Interviewer: What is the target, and where is the site?

Designer: It is an archaeal protein containing an ArnR1-like winged helix-turn-helix domain. The site spans largely hydrophobic helix surfaces and neighbouring loops, with some charged residues. However plausible, the structures and binding effects described here are computed, not measured.

Interviewer: The target sequence is: MKARRVERRSQIKIIADILDAIVKVGDARVTYILTAANLSYDRLQRYLNLLLRQGLILERVENDVKIYSITKKGLDFLREFKRIEEFAKAFGIPV

The starting nanobody, numbered sequentially rather than by an antibody scheme, is: QLQLVESGGGLVQAGGSLRLSCTASGSSILMGWFRQGPGKEREFVAYILVQFGFTYYADSVKGRFTISRDNAKNTLYLQMNSLKSEDTAVYYCAAIPRDNPRIAVWGKGTRVTVSS

Modelled complex:
């Protein structure tokens, strides 16, 4: 199957991809999130700062390495995102 | 049952501004604005995620329209600046109810006419 032109992901979809990546491993390093969410380092850092400010993730340091974990609020976002995705499909709205 | 009531529509000259309001009777996970111009299908304008405040805009209104919400009043706003004749439409408030998120609820709409 020939690949179609890929539309840019919405901010909300990018946030969901980052949170999904963190959930899958439980405690995630930046290098894992970069690959899993398909982002540049600079863009990921801006999103991580946003998610920290919004309380969707937590940061801690283990052996001089930053580790990210998801919060209850972050899990709530992922649950709501699925509902929003279904609505957006019905109306052709980008997620 | 969630109800949405729009207001603020009217006649305005090109280049002008209007602010639309939509008051909701209950809790939503998403609220947004759609519009239907003469002879056209209903099209997306903007939405906001109620709990998180994240917004998204259609390309045709980005930079000119601002969606916002007053949580205390349970009221959604659309600030429309630099209005063009192609913005002429009936504007509908829409929401995904928190208690029944598989449906969308719609207001009756408010008419915006942009004259040359």
């Amino acid at each position: 199957m020939k690949a179609r032109r890929v539309e840019r992901r919405s901010q909300i979809k990018i946030i969901a991809d980052i949170l999904d990546a963190i959930v899958k491993v439980g405690d995630a390093r930046v290098t894992y999130i970069l690959t899993a969410a398909n982002l540049s380092y600079d863009r990921l850092q801006r999103y991580l700062n946003l998610l920290l400010r919004q309380g969707l993730i937590l940061e801690r340091v283990e052996n001089d390495v930053k580790i990210y974990s998801i919060t209850k609020k972050g899990l709530d976002f992922l649950r709501e995102f699925k509902r929003i995705e279904e609505f957006a499909k019905a109306f052709g709205i980008p997620v | 049952q969630l109800q949405l009531v729009e207001s603020g529509g009217g006649l305005v000259q090109a280049g002008g501004s209007l602010r639309l309001s939509c008051t909701a009777s209950g809790s939503s996970i998403l609220m947004g604005w759609f519009r239907q111009g003469p002879g056209k299908e209903r099209e997306f304008v903007a939405y906001i995620l109620v709990q998180f405040g994240f917004t998204y805009y259609a390309d045709s209104v980005k930079g000119r329209f601002t969606i916002s919400r007053d949580n205390a009043k349970n009221t959604l706003y659309l600030q429309m600046n630099s209005l063009k004749s192609e913005d002429t439409a009936v504007y509908y408030c829409a929401a995904i109810p928190r208690d029944n998120p598989r449906i969308a609820v719609w207001g009756k709409g408010t008419r915006v006419t942009v004259s040359s």

What does L49F do, in the nanobody's CDR2 loop?

Designer: It is predicted to bind better and becomes the best design so far. Leucine touches target I12 and I84; phenylalanine also reaches F77, E80 and F81, apparently filling space between helices. Binder F52 gains a backbone hydrogen bond to target Q54.

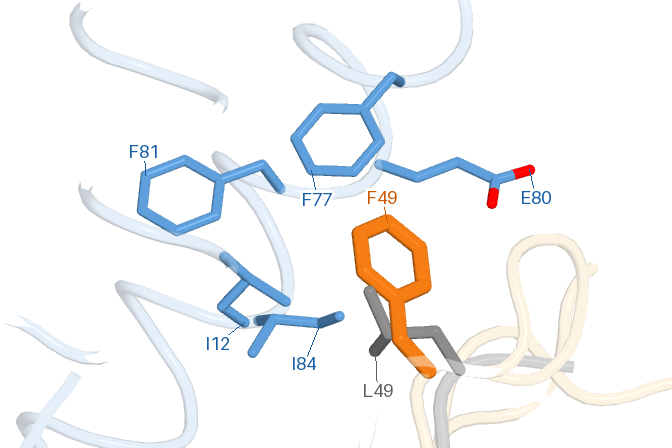
L49F, with the old side chain gray, the new one orange, and target I12, F77, E80, F81 and I84 blue. Here and below, any dashes link polar atoms that lie close in one sampled model; the text follows the consensus of the predictions, so the two can differ.

Interviewer: What about F49V/F54I, both in CDR2?

Designer: The calculation strongly disfavors it. Valine reaches only target I84, while isoleucine keeps target I15 and F77 but loses Q11, I12, L50 and Q54. Both are hydrophobic, but probably too small.

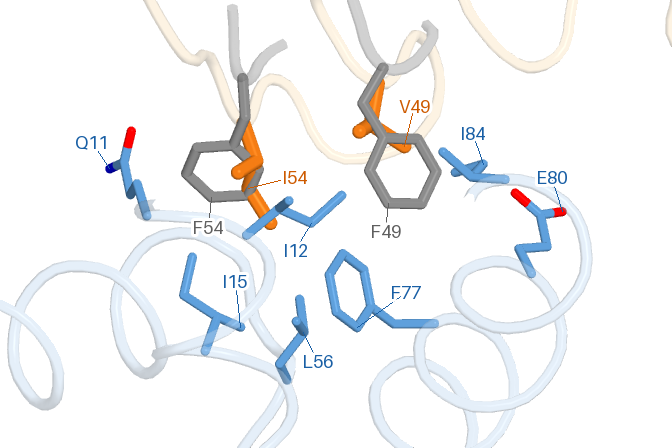
F49V/F54I beside target I12, I15, F77 and I84.

Interviewer: And Y47F/F52Y, just before and within CDR2?

Designer: This variant is expected to be a stronger binder, and both mutations are kept. Binder F47 retains target I12 and trades I93 for I84 and V95. Binder Y52 still lies against target L56, K73 and F77, adding a hydrogen bond to the F77 backbone. Either mutation could be responsible.

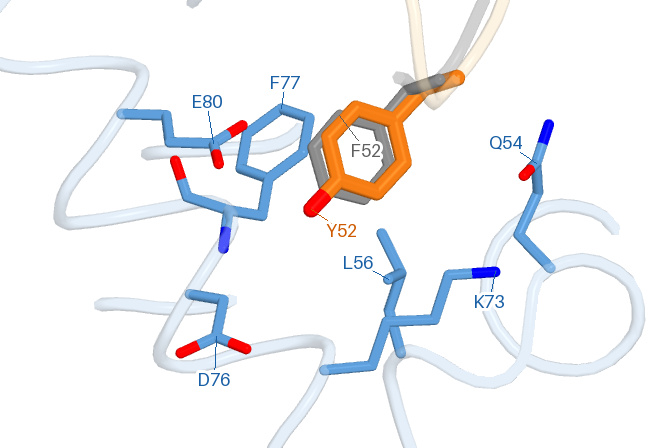
F52Y near target Q54, L56, K73 and F77.

Interviewer: How does F54A/Y56T fare, at the far end of CDR2?

Designer: It is predicted to bind far worse, with no reliable placement on the target. Binder F54 covered a patch around target I12, I15 and F77, while binder Y56 touched target S10 and I93 and hydrogen-bonded to the P94 backbone. Short replacements presumably cannot span those distances.

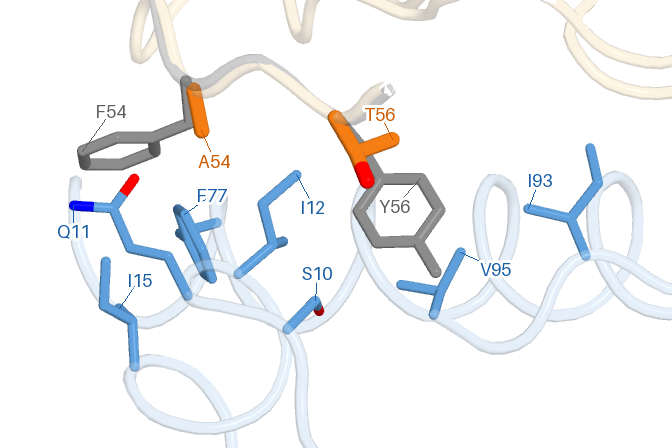
F54A/Y56T laid onto the earlier pose, near target S10, I12, I15, F77 and I93.

Interviewer: What happens with Y52K/Y56F?

Designer: A much weaker binder is expected, and its pose is uncertain. Lysine puts a flexible, charged chain where a ring met target L56, F77 and the positive K73. Phenylalanine lacks the hydroxyl that probably bonded to target P94.

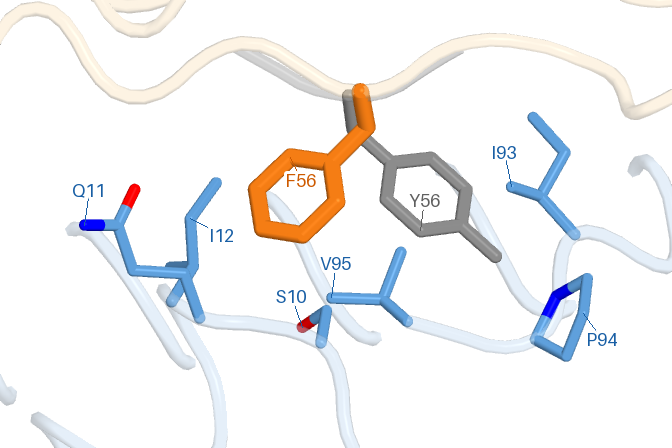
Y56F laid onto the earlier pose, near target S10, I93 and P94.

Interviewer: And L30M/Y52Q, which involves CDR1 too?

Designer: This pair is predicted to be very harmful. Binder L30 rested on target I84 and F87, and binder Y52 on target L56, K73 and F77. More flexible replacements may fit less snugly, but there is no dependable structure to show it.

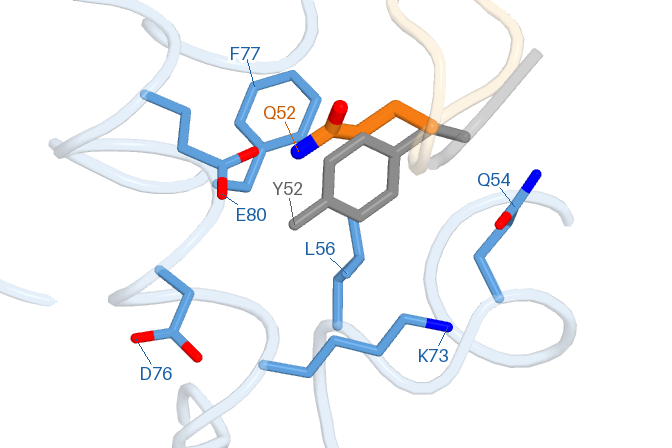
Y52Q laid onto the earlier pose, near target L56, K73 and F77.

Interviewer: What of I29M/Y52F, in the same two loops?

Designer: It is predicted to bind worse. Methionine keeps target E80 but exchanges the hydrophobic I84 for R83. Phenylalanine preserves the ring's packing but loses the hydrogen bond to the target F77 backbone. The two effects cannot be separated here.

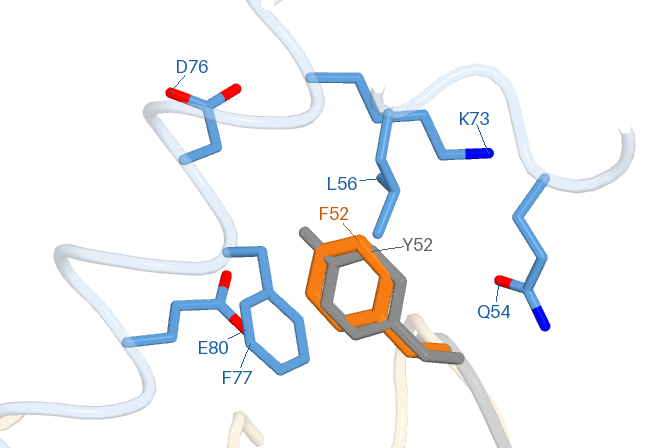
Y52F beside target Q54, L56, K73 and F77.

Interviewer: Suppose F47Y alone restores the original tyrosine?

Designer: That is strongly disfavored by the calculation. The ring keeps target I12 but loses I84 and V95, and binder Y56 loses its bond to target P94. A hydroxyl seems ill-suited to this hydrophobic spot, suggesting that Y47F mattered in the earlier pair.

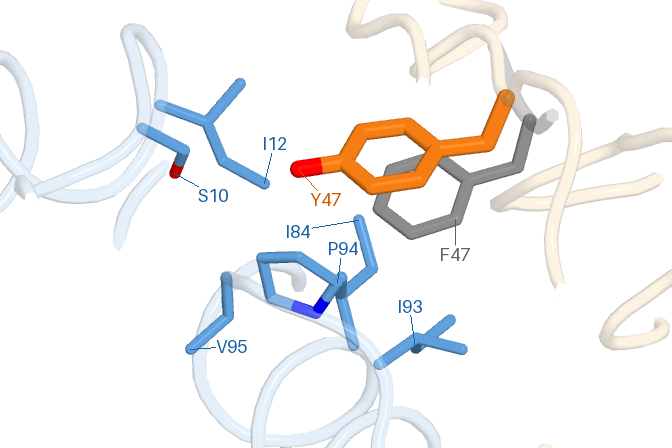
F47Y among target I12, I84, P94 and V95.

Interviewer: What does F54L do by itself?

Designer: Predicted binding is far worse. Leucine retains target Q11, I12, I15 and F77 but loses L50, and binder Y52 loses its hydrogen bonds to target Q54 and F77. The phenylalanine ring may help seat the whole loop.

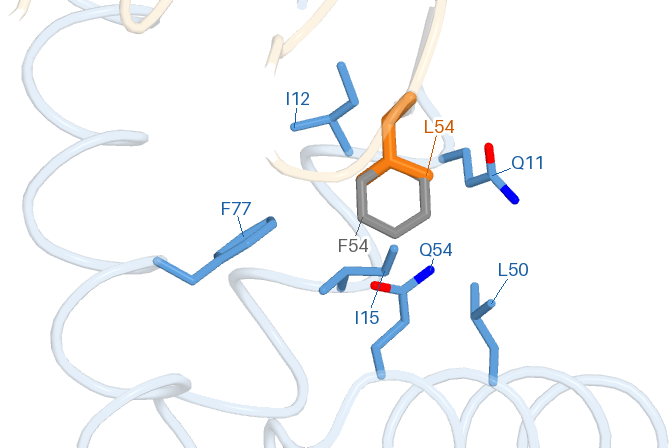
F54L with target Q11, I12, I15, L50 and F77.

Interviewer: And I29N/F49V?

Designer: It is expected to be a far weaker binder, and its placement is unreliable. Asparagine is polar where isoleucine met target E80 and I84. Valine again removes the ring that bridged target I12, F77 and F81.

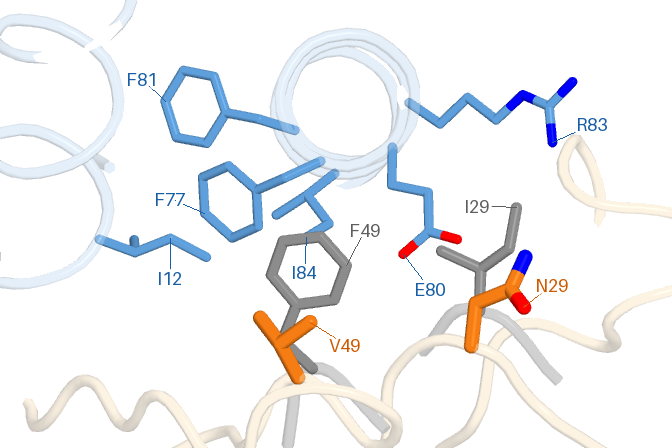
I29N/F49V near target I12, F77, E80, F81 and I84.

Interviewer: How about F49D?

Designer: The mutation is predicted to be very harmful, leaving no trustworthy pose. Aspartate would bury a negative charge in the ring's mostly hydrophobic pocket, beside target E80, which is likely costly.

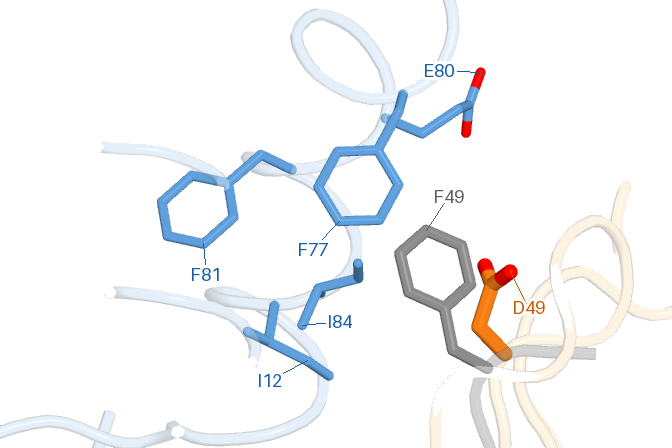
F49D among target I12, F77, E80, F81 and I84.

Interviewer: What if L30F/F49L swaps a leucine and a phenylalanine?

Designer: The swap is predicted to bind far worse. Binder F30 touches target I84 and F87, just as leucine did, while binder L49 keeps only target I84. Binder F47 also loses target I12 and I84, and new contacts elsewhere apparently do not compensate.

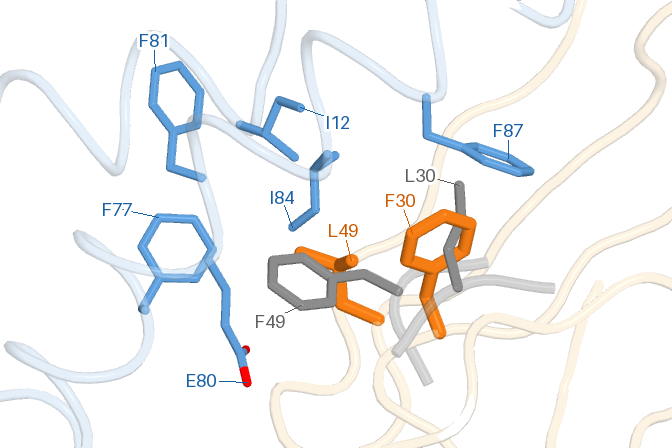
L30F/F49L beside target I12, F77, F81, I84 and F87.

Interviewer: And L30S/Y52R?

Designer: The calculation heavily disfavors it and gives no clear pose. Serine offers little surface to target I84 and F87, while arginine replaces a ring with a positive charge near target K73. Either could hurt.

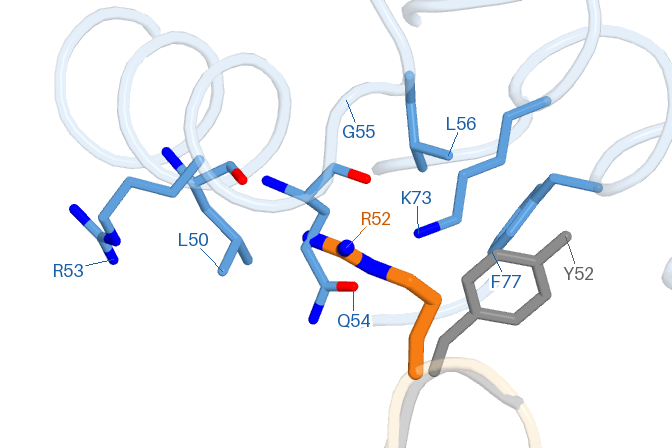
Y52R laid onto the earlier pose, near target Q54, L56, K73 and F77.

Interviewer: What does I29Y do?

Designer: It is expected to make a much weaker binder. Tyrosine leaves target E80 and I84 for F87, which binder L30 and F34 no longer touch. The bulky ring seems to displace its neighbours, outweighing a new hydrogen bond from binder Y52 to target E80.

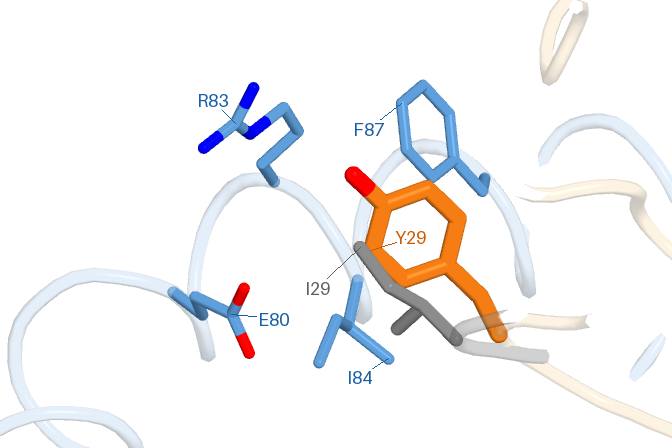
I29Y beside target E80, R83, I84 and F87.

Interviewer: How about F49H/I96V, which reaches into CDR3?

Designer: Far worse binding is predicted, with the arrangement uncertain. Histidine is a smaller, more polar ring for the pocket at target I12, F77 and F81. Valine shortens a side chain that touched target R83 and F87.

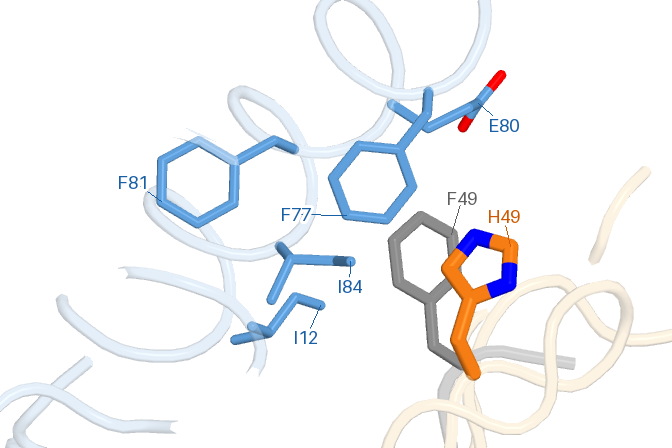
F49H among target I12, F77, E80, F81 and I84.

Interviewer: And Q51R/Y52F, side by side in CDR2?

Designer: This variant is favored by the calculation and becomes the best design so far. Glutamine only grazed target K73 and E80, whereas arginine lies against target D76 and forms a salt bridge with it. Binder F52 keeps its packing but gives up the bond to the target F77 backbone. The salt bridge plausibly explains the gain, though Q51R is not assessed alone.

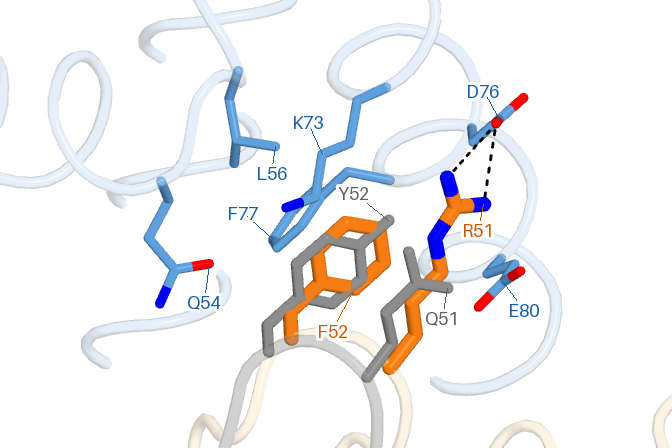
Q51R/Y52F near target L56, K73, D76, F77 and E80.

Interviewer: What happens with F52H/F54M?

Designer: It is predicted to bind far worse, without a credible pose. Both phenylalanines touched target F77, the first also meeting L56 and K73, the second I12, I15 and L50. A polar ring and a flexible chain probably cover that surface poorly.

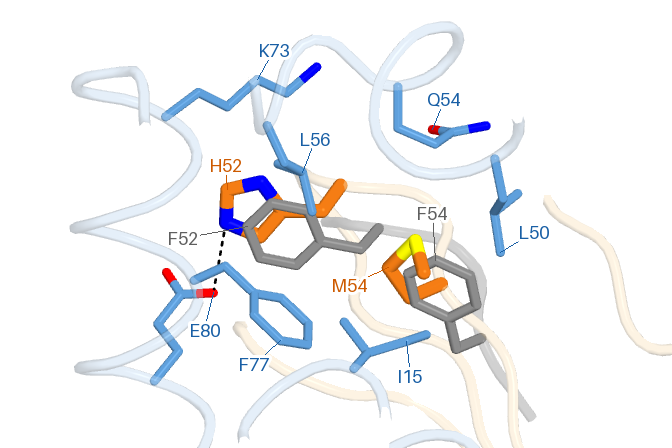
F52H/F54M near target I15, L50, L56, K73 and F77.

Interviewer: Which design is best overall?

Designer: The one carrying Y47F/L49F/Q51R, with position 52 back at its original phenylalanine. It is predicted to bind far better than the start, with a confidently modelled interface. Its sequence is: QLQLVESGGGLVQAGGSLRLSCTASGSSILMGWFRQGPGKEREFVAFIFVRFGFTYYADSVKGRFTISRDNAKNTLYLQMNSLKSEDTAVYYCAAIPRDNPRIAVWGKGTRVTVSS

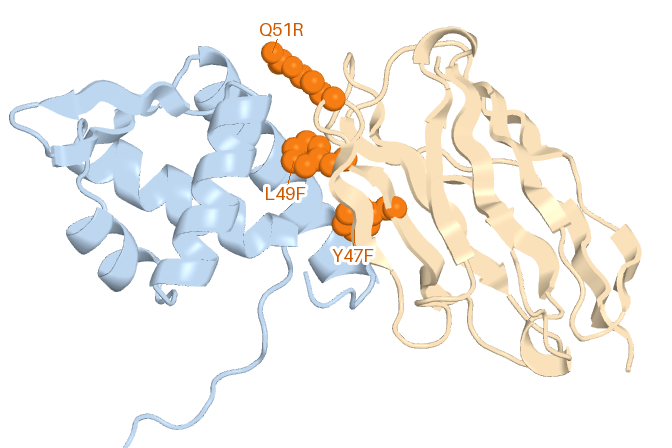
The final complex, with the target pale blue, the binder pale orange and the Y47F/L49F/Q51R side chains as orange spheres.

Interviewer: So what does this target want from a binder?

Designer: The predictions favor phenylalanines at binder positions 47, 49 and 54, together covering target I12, I15, F77, F81 and I84. Around them, they favor phenylalanine or tyrosine at binder 52, arginine at 51 facing target D76, and isoleucine at binder 29. Binder L30, Y56 and I96 look worth keeping, though they change only in paired mutations. Binder F34 and W106 on target F91, and the salt bridge from binder R98 to target E80, also feature in the model but are never varied.

The predictions disfavor a hydroxyl at binder 47, smaller or more polar side chains at 49, a smaller one at 54, and a bulky ring at 29. Judging only from pairs, they also disfavor lysine, arginine, glutamine and histidine at 52.